# Problems in Nanobody Design: Thymidylate Synthase (FAD)

Target, thymidylate synthase (FAD) from Corynebacterium poyangense, possibly one domain of it: MRELEVQLIASTQFHIPEGLNWVPDQCSGAEALTEFASRLHDNSFESPQPRTRTNRAYLLKLLAVGREKILEHASATLYIRGISRDCVHQMLSFRRLMITEMNPDRVDREQRSIALAKTLRNNRDARRMVDNAVDDLTFLSRELAEVLAEQFHEENNAVLKAKEISAALRGLEPGLSESPVVVSSSIAGWRDFLKQSGGENAEQEIQEVAKASFAVLSAASPLLWADFPCGSVPPEGN

Binder, the starting nanobody: QVQLVESGGGLVQPGRSLRLSCAASGYTGSFAWMAWYRQAPGKQRELVASIALSGYIEYADSVKGRFTISRDNGKNTVYLQMNSLKPEDTAVYYCNVLDEEYWGQGTQVTVSS

Predicted complex (target, then binder):
Amino acid sequence: MRELEVQLIASTQFHIPEGLNWVPDQCSGAEALTEFASRLHDNSFESPQPRTRTNRAYLLKLLAVGREKILEHASATLYIRGISRDCVHQMLSFRRLMITEMNPDRVDREQRSIALAKTLRNNRDARRMVDNAVDDLTFLSRELAEVLAEQFHEENNAVLKAKEISAALRGLEPGLSESPVVVSSSIAGWRDFLKQSGGENAEQEIQEVAKASFAVLSAASPLLWADFPCGSVPPEGN
Amino acid sequence: QVQLVESGGGLVQPGRSLRLSCAASGYTGSFAWMAWYRQAPGKQRELVASIALSGYIEYADSVKGRFTISRDNGKNTVYLQMNSLKPEDTAVYYCNVLDEEYWGQGTQVTVSS
């Protein structure tokens, strides 16, 4: 079994354009870009309104007045492991997420990793039942590969034979199989995902993914997440 | 119309503690960001601590380890627990939310022997 891990592997870097008398104060690249784009819209680089001179003051006002569309400029990419194929399938319905998953033909069926939501993980009897089913599936996959190898004996093309056997076995992979992913989105796209998947009515696994993703994203660019409810997503380990 | 009321200031000896409170009214919902500033005589108003609805917290370097900010979202109230007070902490402390135009009247904190 593989436990959920979420890592930030890429995020917006901001490069100050030449020819402007403006420099962002202390903030992340995502926060600087968001400020820059919004100040361009307001024409507010040289004559900022009172109390919006700093990145913090500007972004907090921007969120307070509901200009969340500007959060589409900045982006972040997460590497997620310990996530099931079933959960990845649910995530694919979020059109604003760009998802690359491991090729199912590259799975090591002899050392298959599985991912379980907290309820199943914490039940010894259920976990034993799942582990036994995975062991049985591993045995079945091995036996079926041998049977199909005999059926395709006439096939002189070794690449074609291997391809046909792999296709036949791929259909047996359970939804609980671990499927690591790289997921990219704008901050706005991540906010849409977290609002839907982090709520009390979400299924347990995708809710865990949403909460772990929020912890990583909000640590990287805190002001872009300042309006998310306090105490909803504690850091892992507490 | 947002109104902010600070309380909890006073005169204390060095090394003692105070707890400031700021209750916000006239706003439905939760503030994304709540903060404490302070202004000593002859100095500019400076950020002391801030706390976002997300749980993100910042402290001024001069108060880290001694002050703790917290909030009660159900009451729209922000708190500042000030421990190990020093004479240089003497100032008027102001509550601020969201838009910098929403300030309380301030509460005086004096740390003196």
């Amino acid at each position: 079994m593989r436990e959920l891990e979420v890592q930030l592997i890429a995020s917006t870097q901001f490069h100050i354009p030449e020819g402007l008398n403006w420099v962002p104060d202390q903030c992340s690249g995502a926060e600087a870009l968001t400020e820059f784009a919004s100040r361009l819209h307001d024409n507010s680089f040289e004559s900022p309104q009172p109390r919006t001179r700093t990145n913090r003051a500007y972004l907090l006002k921007l969120l307070a007045v509901g200009r969340e569309k500007i959060l589409e400029h900045a982006s972040a990419t997460l590497y997620i492991r310990g996530i099931s194929r079933d959960c990845v399938h649910q995530m694919l319905s979020f059109r604003r997420l760009m998802i690359t998953e491991m090729n199912p033909d590259r799975v090591d069926r002899e050392q298959r990793s599985i991912a379980l939501a907290k309820t199943l993980r914490n039940n010894r009897d259920a976990r034993r039942m799942v582990d036994n089913a995975v062991d049985d599936l591993t045995f079945l996959s091995r036996e079926l590969a041998e049977v199909l190898a005999e059926q395709f004996h006439e096939e002189n093309n070794a690449v074609l034979k291997a391809k046909e056997i792999s296709a036949a076995l791929r259909g047996l992979e359970p939804g609980l199989s671990e499927s690591p992913v790289v997921v990219s989105s704008s901050i706005a796209g991540w906010r849409d995902f977290l609002k839907q998947s982090g709520g009390e009515n979400a299924e347990q696994e995708i809710q865990e993914v949403a909460k772990a993703s929020f912890a990583v994203l909000s640590a990287a660019s805190p002001l872009l997440w300042a309006d998310f409810p306090c105490g909803s997503v504690p850091p892992e380990g507490n | 119309q947002v109104q902010l009321v600070e309380s909890g200031g006073g005169l204390v000896q060095p090394g003692r503690s105070l707890r400031l409170s700021c209750a916000a009214s006239g706003y439905t919902g939760s503030f994304a960001w709540m903060a404490w500033y302070r202004q000593a005589p002859g100095k500019q108003r400076e950020l002391v601590a801030s706390i976002a609805l997300s749980g993100y917290i910042e402290y001024a370097d001069s108060v880290k380890g001694r002050f703790t900010i917290s909030r009660d979202n159900g009451k729209n109230t922000v708190y500042l627990q000030m421990n190990s007070l020093k004479p240089e902490d003497t100032a008027v402390y102001y509550c601020n939310v969201l838009d910098e135009e929403y300030w309380g009247q301030g509460t005086q904190v004096t740390v003196s022997s």

The target is a flavin-dependent enzyme that makes the DNA building block dTMP. Binder and target residues are each numbered sequentially along the chain shown.

In the starting model, the nanobody sits on two neighboring surfaces of the target. One is basic and partly greasy: R51 lies in a loop, with R56 and L60 on a helix. The other is mostly nonpolar: F214 and P222 are helical, A226, D227, F228 and P229 form a loop, and C230 begins the next helical stretch.

The binder's CDR1 supplies A32, which rests on D227, and W33, which covers R56 and L60. CDR2 supplies most of the rest, from A52 to E58, with E58 in a salt bridge to R56. In CDR3, E100 forms a salt bridge with R51.

All of these structures, and every effect on binding described below, are computed estimates that no experiment has yet tested. Each mutant is compared with the incumbent, the best design so far, which at first is the starting nanobody.

## Mutant 1: L98F

Problem: Binder residue L98 lies in CDR3, close to the target but without a steady contact. The substitution L98F exchanges a branched aliphatic side chain for a larger, flat aromatic one. Gain, loss or no change in predicted binding?

Solution: Loss, by a plain margin in the predictions. The incumbent remains the starting design. The model does not settle on a trustworthy placement for F98, so there are no new contacts to read. Since L98 had no steady contact to lose, the contacts do not explain the result; the extra bulk of phenylalanine may be hard to accommodate.

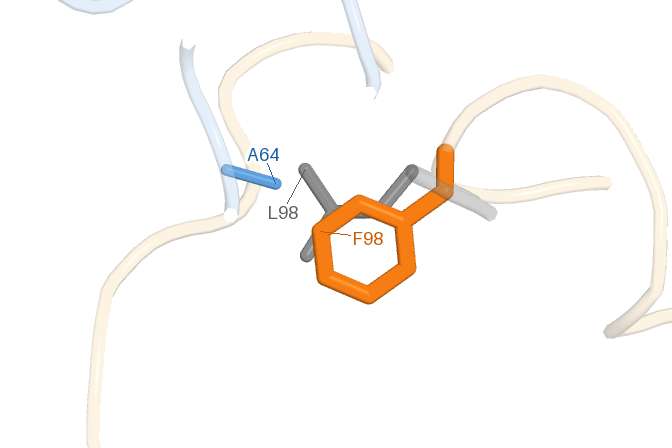
Close-up of L98F with target residue A64; the old side chain is gray, the new one orange and the target blue. The close-ups each come from a single predicted structure, whose polar contacts are dashed; the discussion ignores those that don't recur across predictions.

## Mutant 2: S54L

Problem: Binder residue S54, in CDR2, packs against the target's F214, and its backbone hydrogen-bonds with the backbones of A226 and F228. The substitution S54L puts a larger, greasy side chain there. Is predicted binding lost?

Solution: Yes, binding is predicted to decline plainly, and S54 stays in the incumbent. No reliable pose emerges for L54. Leucine might seem suited to a nonpolar neighbor like F214, but the likely problem is size: serine is small, and a bulkier side chain may disturb a closely packed segment.

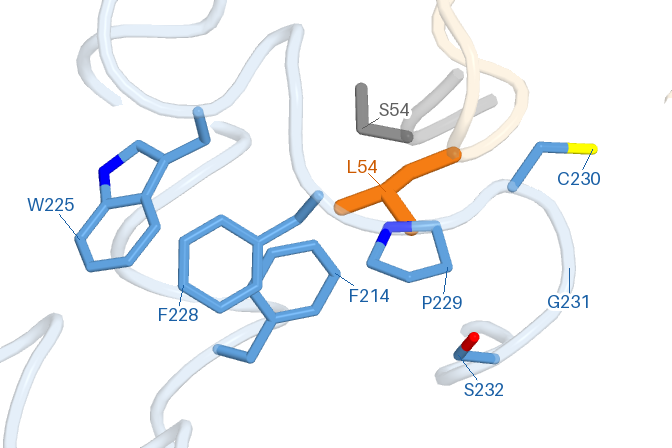
Close-up of S54L, laid onto the earlier design's pose, with target residues F214, W225, F228, P229, C230, G231 and S232.

## Mutant 3: S54N

Problem: The same serine, with the same F214 packing and backbone bonds to A226 and F228, is now replaced by asparagine. S54N keeps the position polar but enlarges the side chain. How should this mutant be ranked against the incumbent in predicted binding?

Solution: Below it, again by a plain margin in the modeled ranking. The incumbent is unchanged. The position of N54 cannot be read with any assurance. Keeping polarity does not rescue the position, which is consistent with size being the constraint, though that remains an inference.

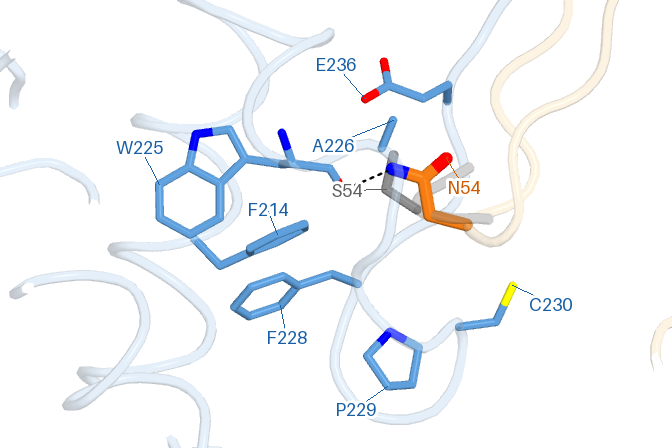
Close-up of S54N with target residues F214, W225, A226, F228, P229, C230 and E236.

## Mutant 4: L53W

Problem: Binder residue L53, in CDR2, is a central contact. Its side chain packs on the target's D227, F228 and P229, while its backbone hydrogen-bonds with the backbones of A226 and C230. The substitution L53W installs a much larger aromatic group. Is the mutant predicted to improve on the incumbent?

Solution: No, it's a step backward, and a plain one by prediction. Leucine is kept. The model gives no dependable account of where W53 goes. Tryptophan is nonpolar enough for this surface, so its bulk is the likelier difficulty.

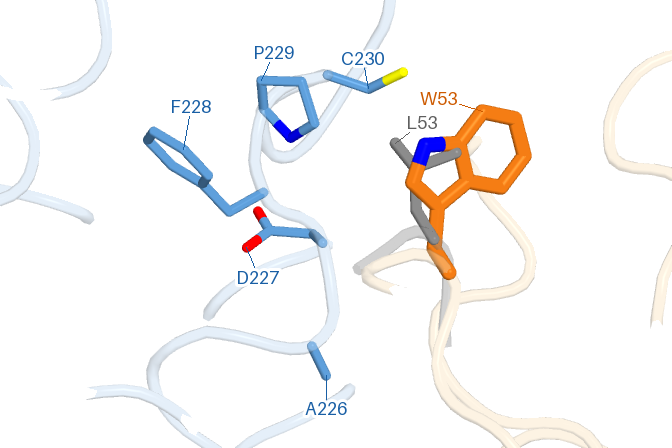
Close-up of L53W with target residues A226, D227, F228, P229 and C230.

## Mutant 5: L53V

Problem: L53 still packs on D227, F228 and P229 and holds its backbone bonds to A226 and C230. The substitution L53V keeps the side chain greasy but shortens it. Gain, loss or no change in predicted binding?

Solution: Loss, predicted to be plain. The incumbent keeps L53. V53 has no clearly resolved placement, so its contacts are unknown. Valine is similar in character but reaches less far, and it probably fills the space beside the target loop less well.

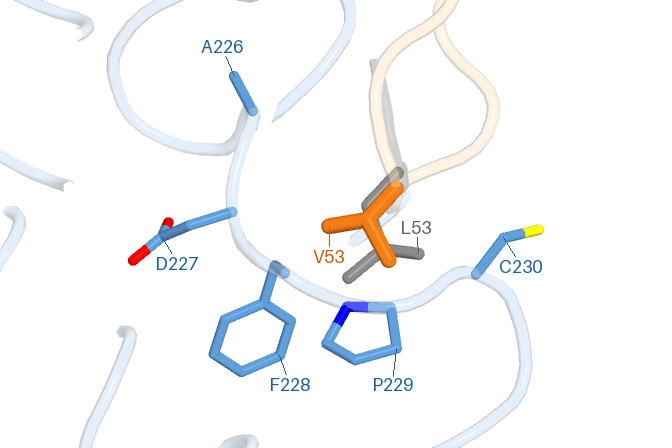
Close-up of L53V with target residues A226, D227, F228, P229 and C230.

## Mutant 6: Y56T

Problem: Binder residue Y56, toward the end of CDR2, lays its aromatic side chain against the target's P222. The substitution Y56T retains a hydroxyl group but removes the ring. Is predicted binding lost?

Solution: Yes, the predictions show a plain decline, and Y56 is retained. T56 does not appear in a pose that can be relied on. The likely cost is the ring itself: aromatic groups pack well against proline, and threonine offers much less surface.

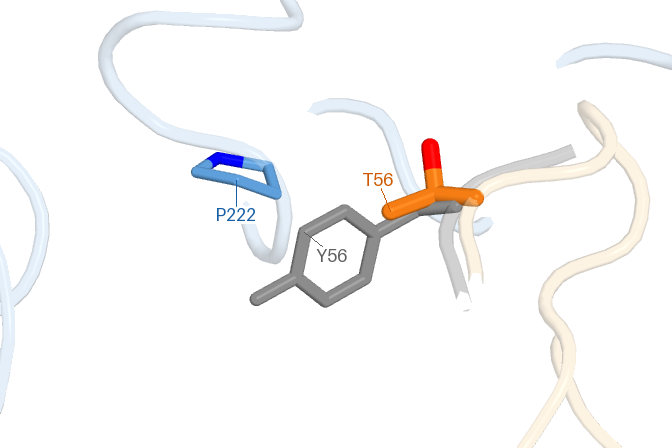
Close-up of Y56T, laid onto the earlier design's pose, with target residue P222.

## Mutant 7: G55K

Problem: Binder residue G55, in CDR2 between S54 and Y56, has no side chain and only grazes the target's C230. The substitution G55K adds a long, positively charged one. How should the mutant be ranked against the incumbent in predicted binding?

Solution: Below it, by a plain margin in the computed ranking. G55 stays. The modeled position of K55 is too uncertain to interpret. Little contact was at stake, so the cause probably lies in what was added: length and charge at a position that had neither.

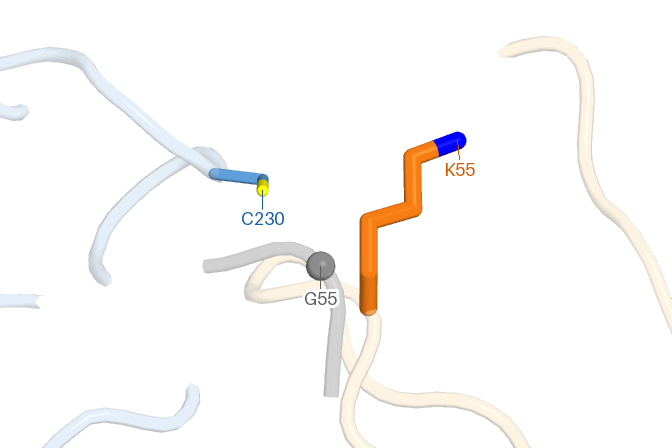
Close-up of G55K with target residue C230.

## Mutant 8: L53Q

Problem: Back at L53, with its packing on D227, F228 and P229 and its backbone bonds to A226 and C230, the substitution L53Q gives a side chain of roughly similar length but polar character. Is the mutant predicted to improve on the incumbent?

Solution: No, it's predicted to be a plain step backward, and the incumbent is still the starting design. Q53 is left without a convincing pose. Here size changes little, so polarity is the likely fault: glutamine is a poorer partner than leucine for nonpolar residues such as F228 and P229.

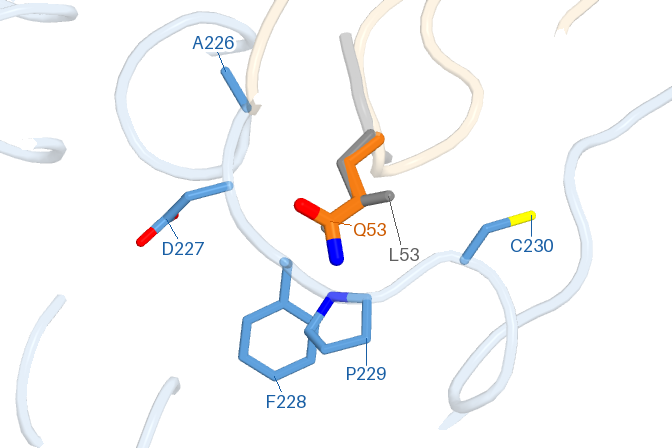
Close-up of L53Q with target residues A226, D227, F228, P229 and C230.

## Mutant 9: L98N

Problem: The CDR3 residue L98, which makes no steady target contact, is changed again. The substitution L98N brings in a compact polar side chain. Gain, loss or no change in predicted binding?

Solution: Gain, a plain one by prediction. L98N is carried forward, and the design bearing it becomes the incumbent. N98 now packs on the target's L60, while the salt bridge between binder E58 and target R56 disappears. The new contact may outweigh that loss, but a polar group against leucine is not an obvious source of strength, so the contacts explain the gain only in part.

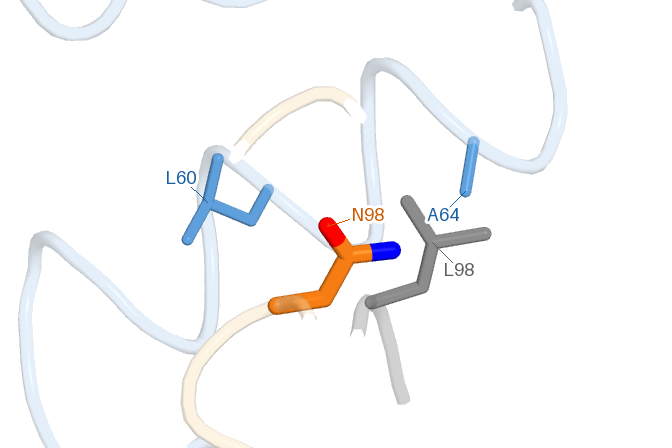
Close-up of L98N with target residues L60 and A64.

## Mutant 10: W33Y

Problem: In the incumbent, now carrying N98, the CDR1 residue W33 covers the target's R56 and L60. The substitution W33Y keeps an aromatic ring but makes it smaller and adds a hydroxyl. Is predicted binding lost?

Solution: Yes, and the predicted decline is large. W33 stays. No firm placement is found for Y33. Tryptophan's broader surface probably suits both the aliphatic L60 and the long side chain of R56, and tyrosine would cover less of them.

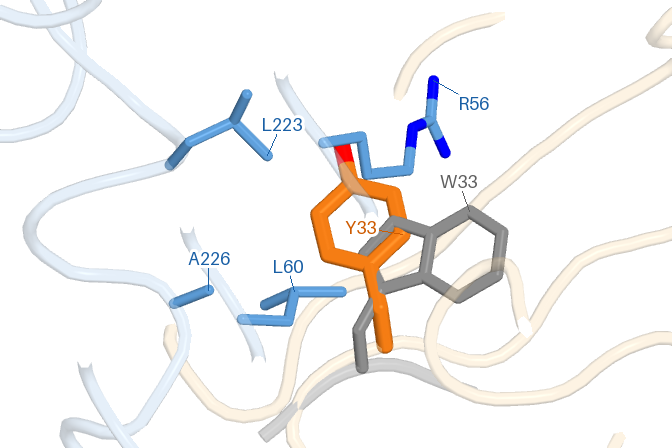
Close-up of W33Y with target residues R56, L60, L223 and A226.

## Mutant 11: S54H

Problem: In the incumbent, S54 packs on the target's F214 and A226, and its backbone hydrogen-bonds with that of A226. The substitution S54H introduces a larger ring that is both polar and aromatic. How should the mutant be ranked against the incumbent in predicted binding?

Solution: Far below it, according to the predictions, so S54 is kept. H54 cannot be placed with assurance. Greasy, polar and ring-bearing replacements have now all fared worse here; what they share is being larger than serine, the simplest reading of the pattern.

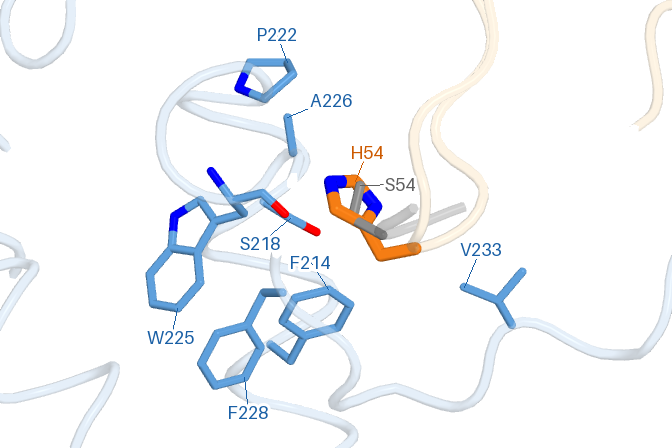
Close-up of S54H with target residues F214, S218, P222, W225, A226, F228 and V233.

## Mutant 12: E100P

Problem: Binder residue E100, in CDR3, forms a salt bridge with the target's R51. The substitution E100P replaces an acidic side chain with a rigid, uncharged one. Is the mutant predicted to improve on the incumbent?

Solution: No, it's a large step backward in the predictions, and E100 remains. The pose of P100 is unresolved. Proline cannot supply the negative charge that pairs with R51, a likely reason for the loss, although its stiffening of the loop could also contribute.

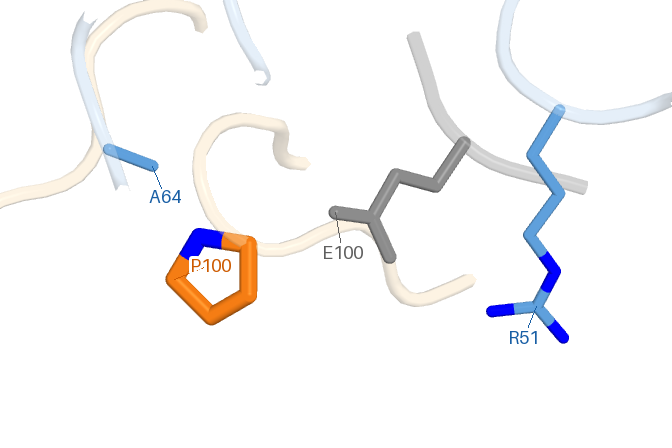
Close-up of E100P, laid onto the earlier design's pose, with target residues R51 and A64.

## Mutant 13: A52L

Problem: Binder residue A52, at the start of the CDR2 contact stretch, packs its small side chain on the target's A226. The substitution A52L extends it into a larger greasy one. Gain, loss or no change in predicted binding?

Solution: Gain, and a large one by prediction. A52L joins L98N in the new incumbent. L52 keeps A226 and adds P222, and the whole pose shifts. Y37 gains a hydrogen bond to R56, Y56 now also packs on A219, and E100 packs on R51; S54 gives up its packing and backbone bond to A226. Greater nonpolar coverage by leucine is a likely contributor, but the shift prevents assigning the gain to that contact alone.

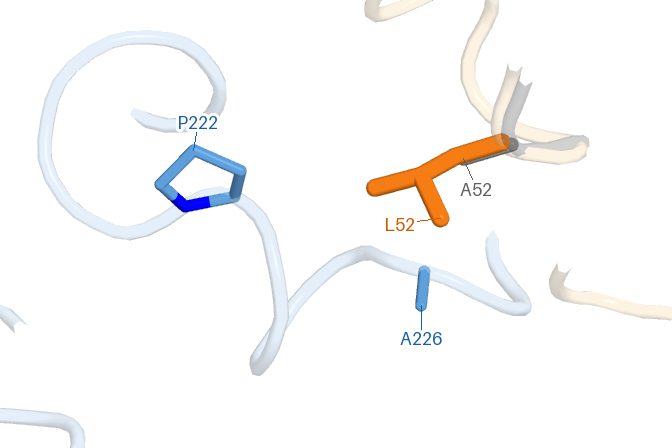
Close-up of A52L with target residues P222 and A226.

## Mutant 14: L53P

Problem: In the incumbent with L52 and N98, L53 packs on the target's D227 and P229, and its backbone hydrogen-bonds with that of A226. The substitution L53P is nonpolar but has a ring that locks the backbone. Is predicted binding lost?

Solution: Yes, with a large predicted decline, so L53 is retained. P53 has no pose worth interpreting. Proline restricts the backbone and limits its hydrogen bonding, a likely handicap where the backbone itself takes part in the interface.

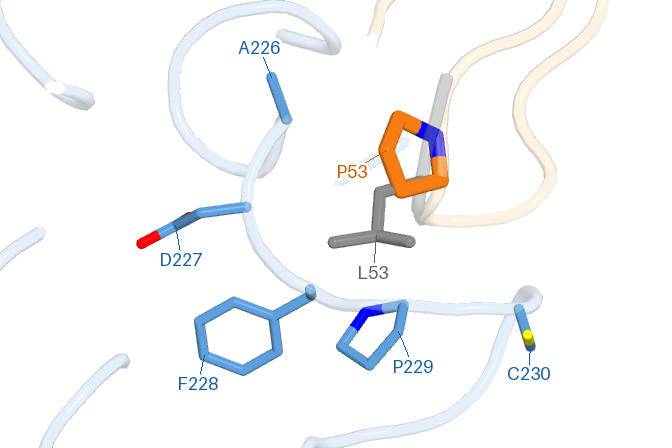
Close-up of L53P with target residues A226, D227, F228, P229 and C230.

## The best design

The best design carries two substitutions, L98N and A52L, and is predicted to rank far above the starting nanobody. Its modeled interface deserves moderate confidence.

The final sequence: QVQLVESGGGLVQPGRSLRLSCAASGYTGSFAWMAWYRQAPGKQRELVASILLSGYIEYADSVKGRFTISRDNGKNTVYLQMNSLKPEDTAVYYCNVNDEEYWGQGTQVTVSS

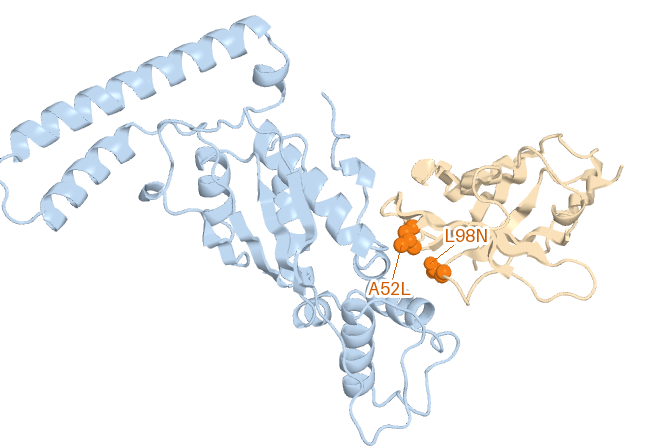
The whole final complex, with the target in pale blue, the binder in pale orange and the side chains that differ from the start as orange spheres.

## What this target wants from a binder

The predictions favor a greasy CDR2 against the target's P222, A226, D227 and P229. Position 52 favors leucine over alanine, although the accompanying pose shift clouds the reason. Position 53 favors leucine itself: bulkier, shorter, polar and backbone-locking replacements all fare worse. Position 54 favors small serine, and position 55 favors glycine over lysine. Position 56 favors tyrosine, whose ring meets P222 and A219, over threonine.

On the basic side, the predictions favor tryptophan at position 33, covering R56 and L60, and an acidic residue at position 100, near R51. In the final model, D99 and E101 also form salt bridges, with R56 and K61. Neither was varied, so their importance is only suggested. Position 98 favors asparagine over leucine or phenylalanine, for reasons the contacts leave partly open.

What the predictions advise against is extra bulk at position 54, a long charged side chain at 55, a trimmed ring at 33, and proline at 53 or 100.